A tyrosine on a loop of Campylobacter cytochrome C553 (soluble cytochrome f) is the landmark of the site considered here, a surface it shares with alanines, larger nonpolar side chains and several lysines. The binder is a helical miniprotein of 89 residues. All structures are computed, so every effect on binding is a prediction rather than a measurement.

Target sequence: MKIYHIATAVLALNFSLLAADGAAIYKKCAACHGEKADVKYANKVPALTSISKEDRIKALQGYKDGSNNNFGMGKVMQLHAKNLSDEDMATVSEYIDSLK

Starting binder sequence: SSRRRRLLRRIRRIKRKFRRLRQRILDKLFEAEAAGDEELEERALEAHARAVDAVAEMLALARQLTDEAVRRAEEVYRRAKQEVAPFLQ

Structure prediction before any mutation:
């Protein structure tokens, strides 16, 4: 009888791992974009929550490869994007969507 | 509570000061790019990256929302401003 009560507690852990990954990637981004991704940085870069999930990923890919200089921020953002994998970009963009 | 409101007001002021400091660095970056001055551009990028790290440290302290943590967050700003002052001249 006691064994059944212990086993039911394990199912609740799956959800938090995905949120922690996106939150961990986003931690550095918050300095510029805000803890809720709602800051218009330098009066130029729109709030990340106002951009679609897919467009955020495309923007990050362009920053990483140097093709994106939107708002004059390309070199700044390339420094932050250069070590992000495509999976990281998808994960952090989904996390930002959860902040809306 | 009045204490909580006073702490939040101090944090808002630090954030505003950091925004102004980073904007001054970005203005130097844009001037360097327009002039084709690659050395100044690299210095501006480095200064901006260091200011971003300082903001991250300040935010971590500010989340604690105590008098001691906010005092330390104010010190983070003063140190960051002193470190970039030669660059901004």
């Amino acid at each position: 009888m006691k064994i059944y009560h212990i086993a039911t507690a394990v199912l609740a852990l799956n959800f938090s791992l995905l949120a922690a990954d996106g939150a961990a990637i986003y931690k550095k981004c918050a300095a510029c974009h805000g803890e809720k991704a709602d800051v218009k940085y330098a009066n130029k870069v729109p709030a990340l929550t106002s951009i679609s999930k897919e467009d955020r990923i495309k923007a990050l890919q362009g920053y990483k490869d140097g093709s994106n200089n939107n708002f004059g921020m390309g070199k700044v953002m390339q420094l932050h994007a250069k070590n992000l994998s495509d999976e990281d970009m998808a994960t952090v963009s989904e996390y930002i969507d959860s902040l809306k | 509570s009045s204490r909580r409101r006073r702490l939040l007001r101090r944090i808002r002021r630090i954030k505003r000061k950091f925004r102004r400091l980073r904007q001054r660095i970005l203005d130097k970056l844009f001037e360097a790019e327009a002039a084709g001055d690659e050395e100044l551009e690299e210095r501006a990028l480095e200064a901006h990256a260091r200011a971003v790290d300082a903001v991250a440290e300040m935010l971590a302290l500010a989340r604690q929302l105590t008098d001691e943590a906010v005092r330390r967050a104010e010190e983070v700003y003063r140190r960051a401003k002193q470190e970039v002052a030669p660059f901004l001249q």

At the outset, the binder's first helix sets R22, L26 and F30 against the target's Y41 and M73. Its second helix runs from E41, paired with target K75, to R63, paired with target E35. This design is the first lead, and each step mutates the current lead.

If you make R22N and E33L in the first helix and L59V in the second, predicted binding goes down sharply. R22 had hydrogen-bonded to the backbone of target A31 and rested on target Y41, while E33 only grazed target K75, and L59 target A31 and E35. The mutant cannot be placed reliably, and no single mutation can be blamed.

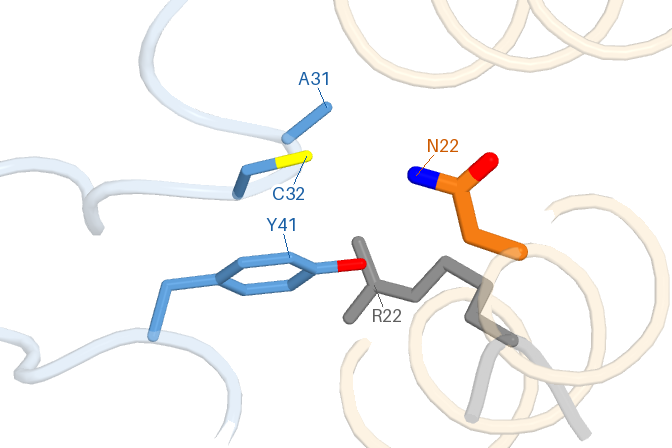
R22N is shown with the old side chain in gray, the new one in orange, and target A31, C32 and Y41 in blue. Dashes in these pictures mark polar contacts in a single prediction; the discussion ignores those that don't recur across predictions.

Against the target, the R63H form is predicted to perform on a par with the current lead. The salt bridge to target E35 becomes a hydrogen bond with some packing, apparently a fair exchange. R63 stays.

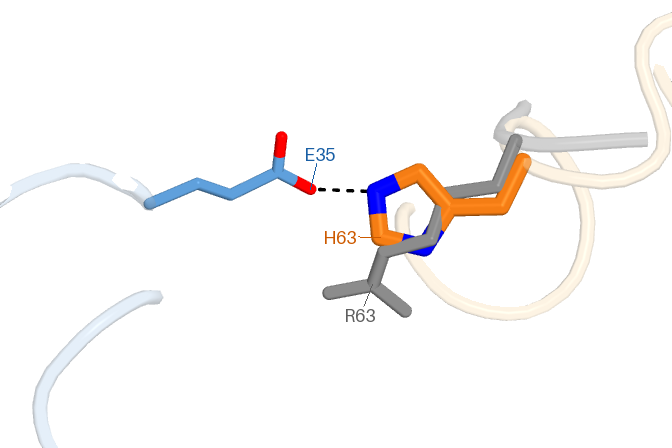
R63H is shown beside target E35.

R22M in the binder is expected to raise affinity greatly. Methionine gives up the hydrogen bond to target A31 and only brushes target C32 and Y41, but the interface shifts around it. K15 pairs with target E35, V52 moves from target C32 to K28 and H80, and H48 stops packing against target Y41. A flexible, uncharged side chain may let the helices settle better, without the cost of partly burying a charge. R22M is carried forward.

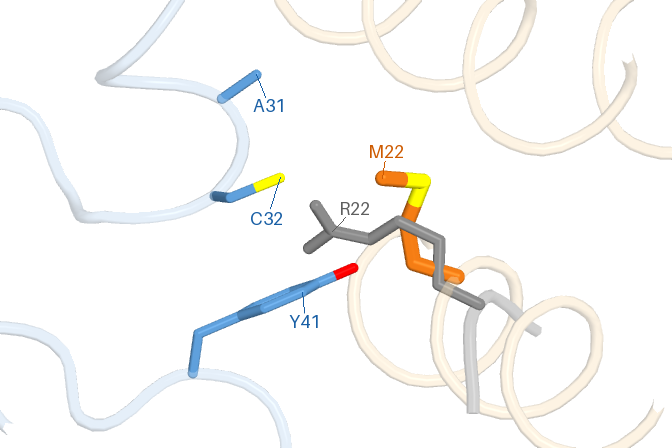
R22M is shown with target A31, C32 and Y41.

On the matter of M22L, predicted binding suffers. Leucine lies more fully against target Y41 than methionine does, yet L59 loses its contact with target E35. The branched side chain perhaps adapts less well to the space, and M22 is kept.

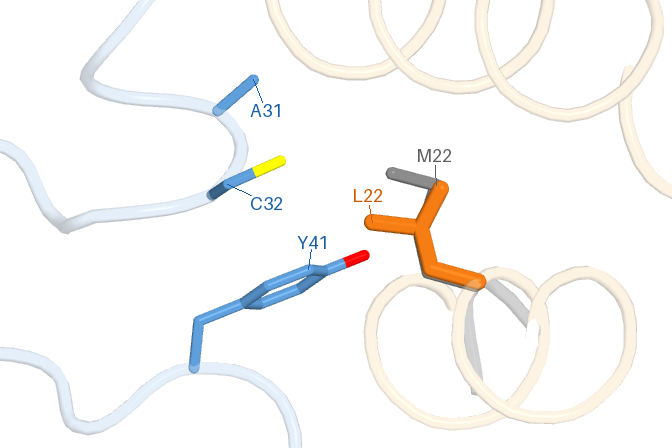
M22L is shown with target A31, C32 and Y41.

The complex formed by the target and the binder bearing F30W is likely no tighter or looser than with the current lead. Phenylalanine rests on target M73, whereas tryptophan meets target K44 and hydrogen-bonds to the backbone of target G72. The new contacts seem only to replace the old, and F30 remains.

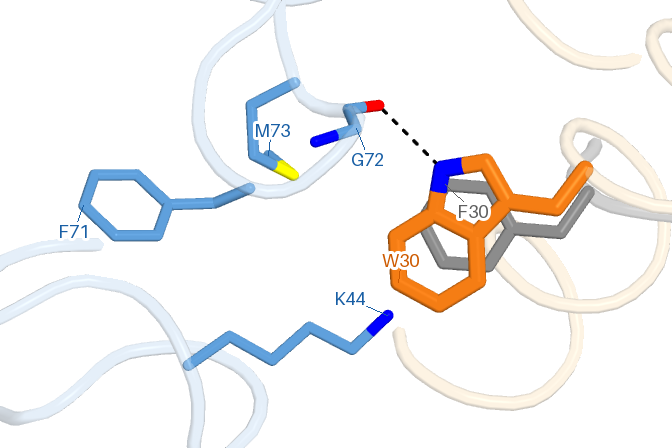
F30W is shown with target K44, F71, G72 and M73.

If you make K17L, predicted binding stays put. Neither side chain makes lasting contact with the target from this first-helix position, and the mutation is set aside.

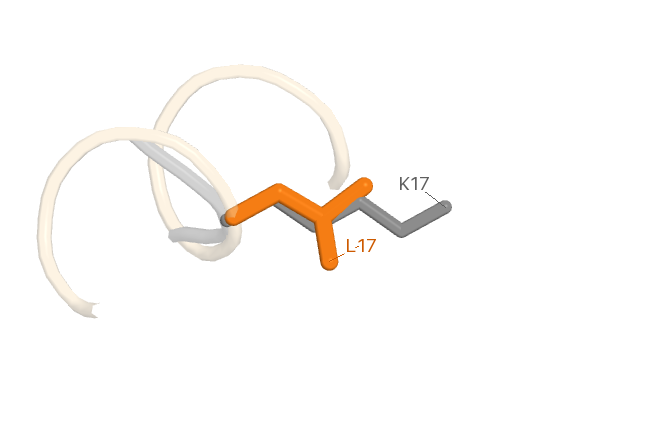
K17L is shown, with no target residue near enough to draw.

The K15Y form is modelled as performing about as well as the current lead. Tyrosine trades the first-helix salt bridge to target E35 for backbone hydrogen bonds to target A30, A31 and G34, and lies against the latter two. R19 gains contact with target V39 and M22 with target Y41, while L59 parts from target E35. Polar groups must shed water to bond, which may explain why the added contacts bring no net gain. K15 stays.

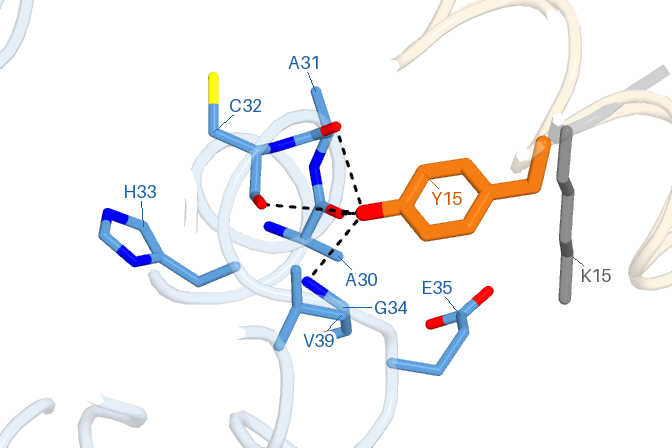
K15Y is shown with target residues including A30, A31, G34 and E35.

L45Y is expected to lower affinity severely. From the second helix, leucine nestles against target K75, V76 and L79; with tyrosine, no dependable bound arrangement emerges. This patch probably suits a compact aliphatic group and has little room for a long ring with a polar tip. L45 is retained.

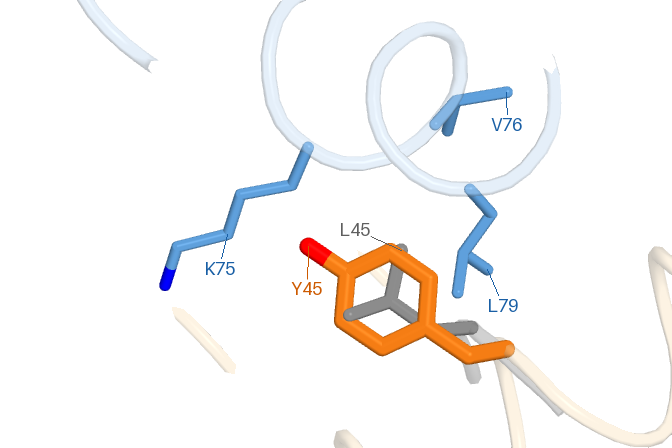
L45Y is shown with target K75, V76 and L79.

With M22L, F30W and L59H together, predicted binding suffers. L22 again leans on target Y41, W30 again leaves target M73 for K44 and G72, and H59 keeps leucine's contacts with target A30 and E35. The loss resembles that of M22L alone, making it the natural suspect, although histidine's share is unknown. The current lead stands.

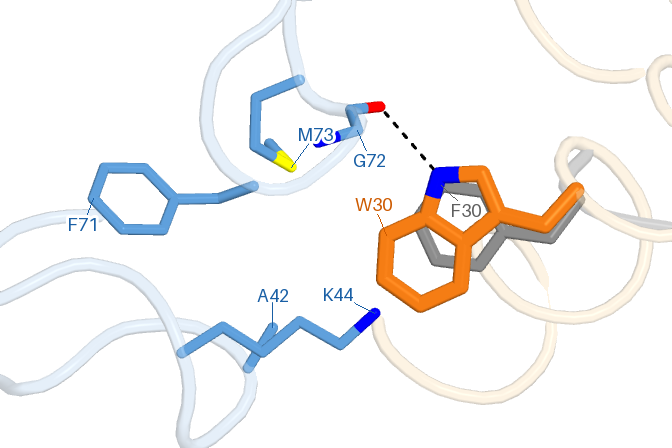
F30W is shown with target A42, K44, F71, G72 and M73.

The complex bearing E41A is likely about as tight as that of the current lead. Alanine loses both the packing and the salt bridge with target K75, but the binder's E33 takes up the pairing. The second carboxylate seems able to cover for the first, and the mutation is not adopted.

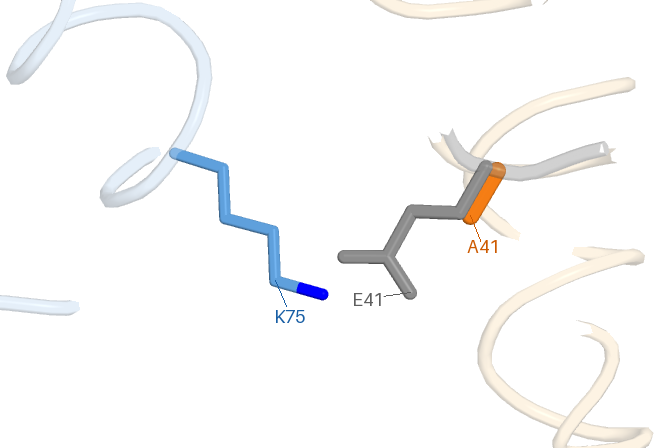
E41A is shown beside target K75.

If you make A56V, predicted binding goes up. Alanine at this second-helix position scarcely reaches target A31, whereas valine lies against target K27 and K28, and V52 gains contact with target A31. A lysine carries a hydrocarbon stalk beneath its charge, and valine probably profits by covering that surface. A56V joins R22M in the current lead.

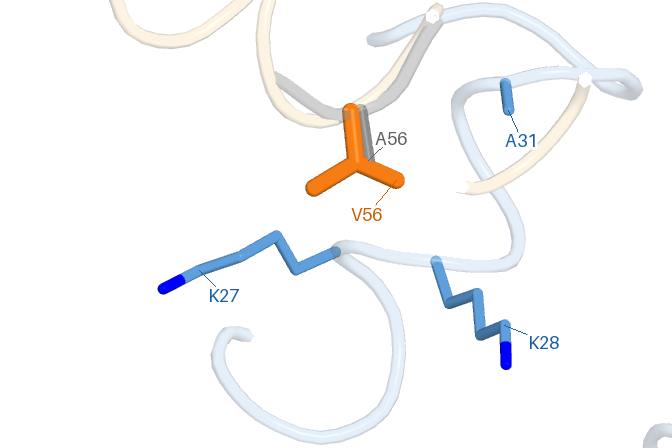
A56V is shown with target K27, K28 and A31.

The form carrying E41N, L45F and L59Y is predicted to perform far worse than the current lead. These second-helix positions had engaged target K75 through E41, target K75, V76 and L79 through L45, and target A30 and E35 through L59. No trustworthy complex is obtained, and the set is dropped. The ring at position 45 recalls L45Y, but the other mutations may contribute.

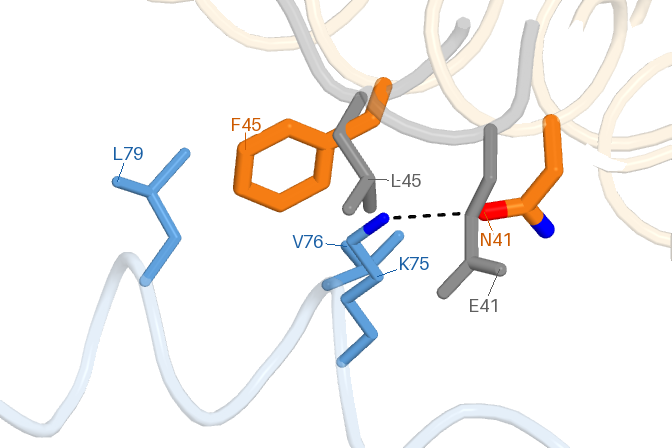
L45F and E41N are shown with target K75, V76 and L79.

A49D is expected to leave affinity intact. Alanine has no steady partner here on the second helix, and aspartate forms a salt bridge with target K28. Ion pairs often repay little more than the cost of removing water from their charges, which may be the case here. A49 remains.

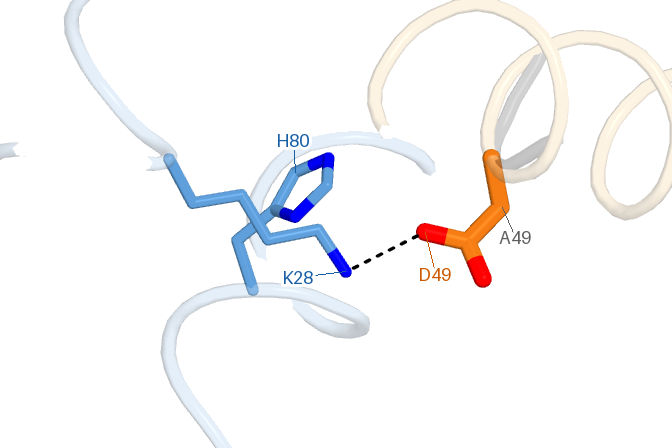
A49D is shown with target K28 and H80.

As for V70I, predicted binding is unaffected. The position lies on the third helix, where neither residue keeps contact with the target, and the current lead is unchanged.

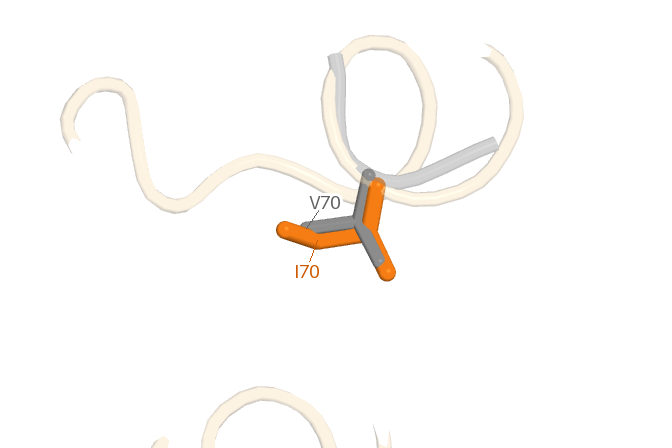
V70I is shown, with no target residue near enough to draw.

The complex formed with the binder bearing R19M, L29F and L59H is likely tighter than with the current lead. On the first helix, R19 had only skimmed target V39, and L29 target V76. Now M19 rests on target C32 and Y41, F29 lies against target K75, and F30 gains contact with target G72. H59 preserves the contacts with target A30 and E35. Broader nonpolar packing is a plausible cause, though no mutation is tested alone. All three are carried forward.

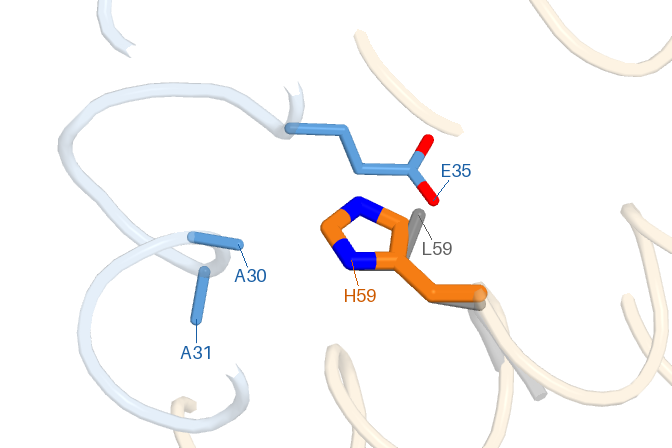
L59H is shown with target A30, A31 and E35.

If you make M22L, L26M and V52I, predicted binding falls steeply. Residue 22 moves from target C32 to A31, residue 26 leaves target Y41 for V76 while keeping M73, and residue 52 adds target K28 to A31 and H80. F29 gains target V76, but Q23 parts from target A42, and both E41 and L45 lose their packing against target K75. Reshaping these central side chains together may unseat their neighbours. None is kept.

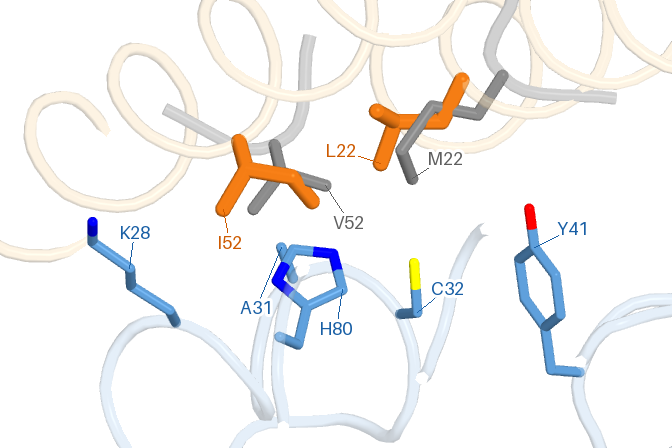
V52I and M22L are shown with target K28, A31, C32, Y41 and H80.

The F29A form is predicted to perform worse than the current lead. Removing the ring ends its contact with target K75, and M19 and F30 lose target C32 and G72, respectively. Phenylalanine thus appears to help seat the first helix well beyond its own position, and it stays.

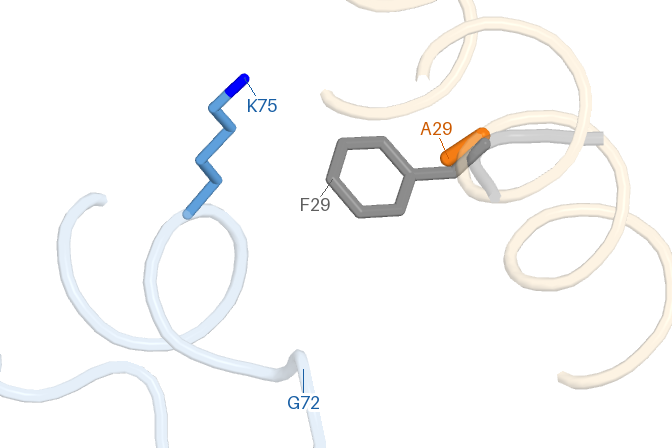
F29A is shown with target G72 and K75.

The best design overall carries R19M, R22M, L29F, A56V and L59H. Its interface is modelled with confidence, and it is predicted to bind far better than the starting binder.

Final binder sequence: SSRRRRLLRRIRRIKRKFMRLMQRILDKFFEAEAAGDEELEERALEAHARAVDAVVEMHALARQLTDEAVRRAEEVYRRAKQEVAPFLQ

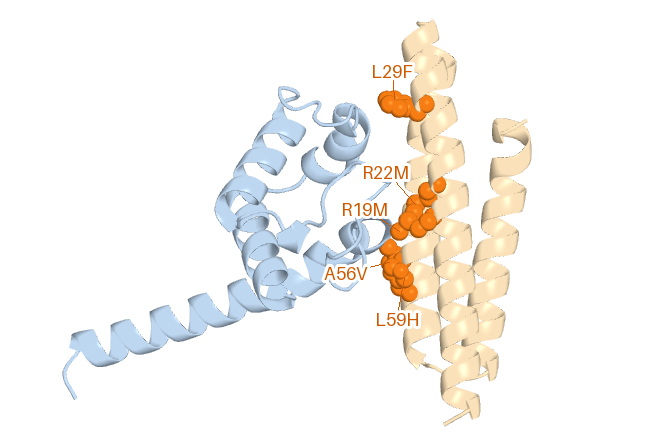
The whole final complex is shown with the target in pale blue, the binder in pale orange, and side chains that differ from the start as orange spheres.

For this target, the predictions favor a largely nonpolar face spread over two helices. On the first, they prefer methionine at 22 to arginine or leucine, accompanied by M19 and L26 around target C32, Y41 and M73. At 29 they prefer phenylalanine, against target K75, to alanine. On the second, they favor leucine at 45 for the target's K75, V76 and L79, and valine at 56 for its K27 and K28. Between these, H48 hydrogen-bonds to target Y41, while V52 and V55 cover target A31.

Charged partners complete the interface: K15 and R63 for target E35, E33 and E41 for target K75, and D53 for target K28. Individual pairs appear negotiable, since those exchanged or added make little predicted difference, as do the mutations away from the interface. The predictions argue against an aromatic ring at 45, leucine at 22, truncation at 29, and the combined repacking of 22, 26 and 52. They favor side chains that fit their patch while leaving neighbouring contacts in place.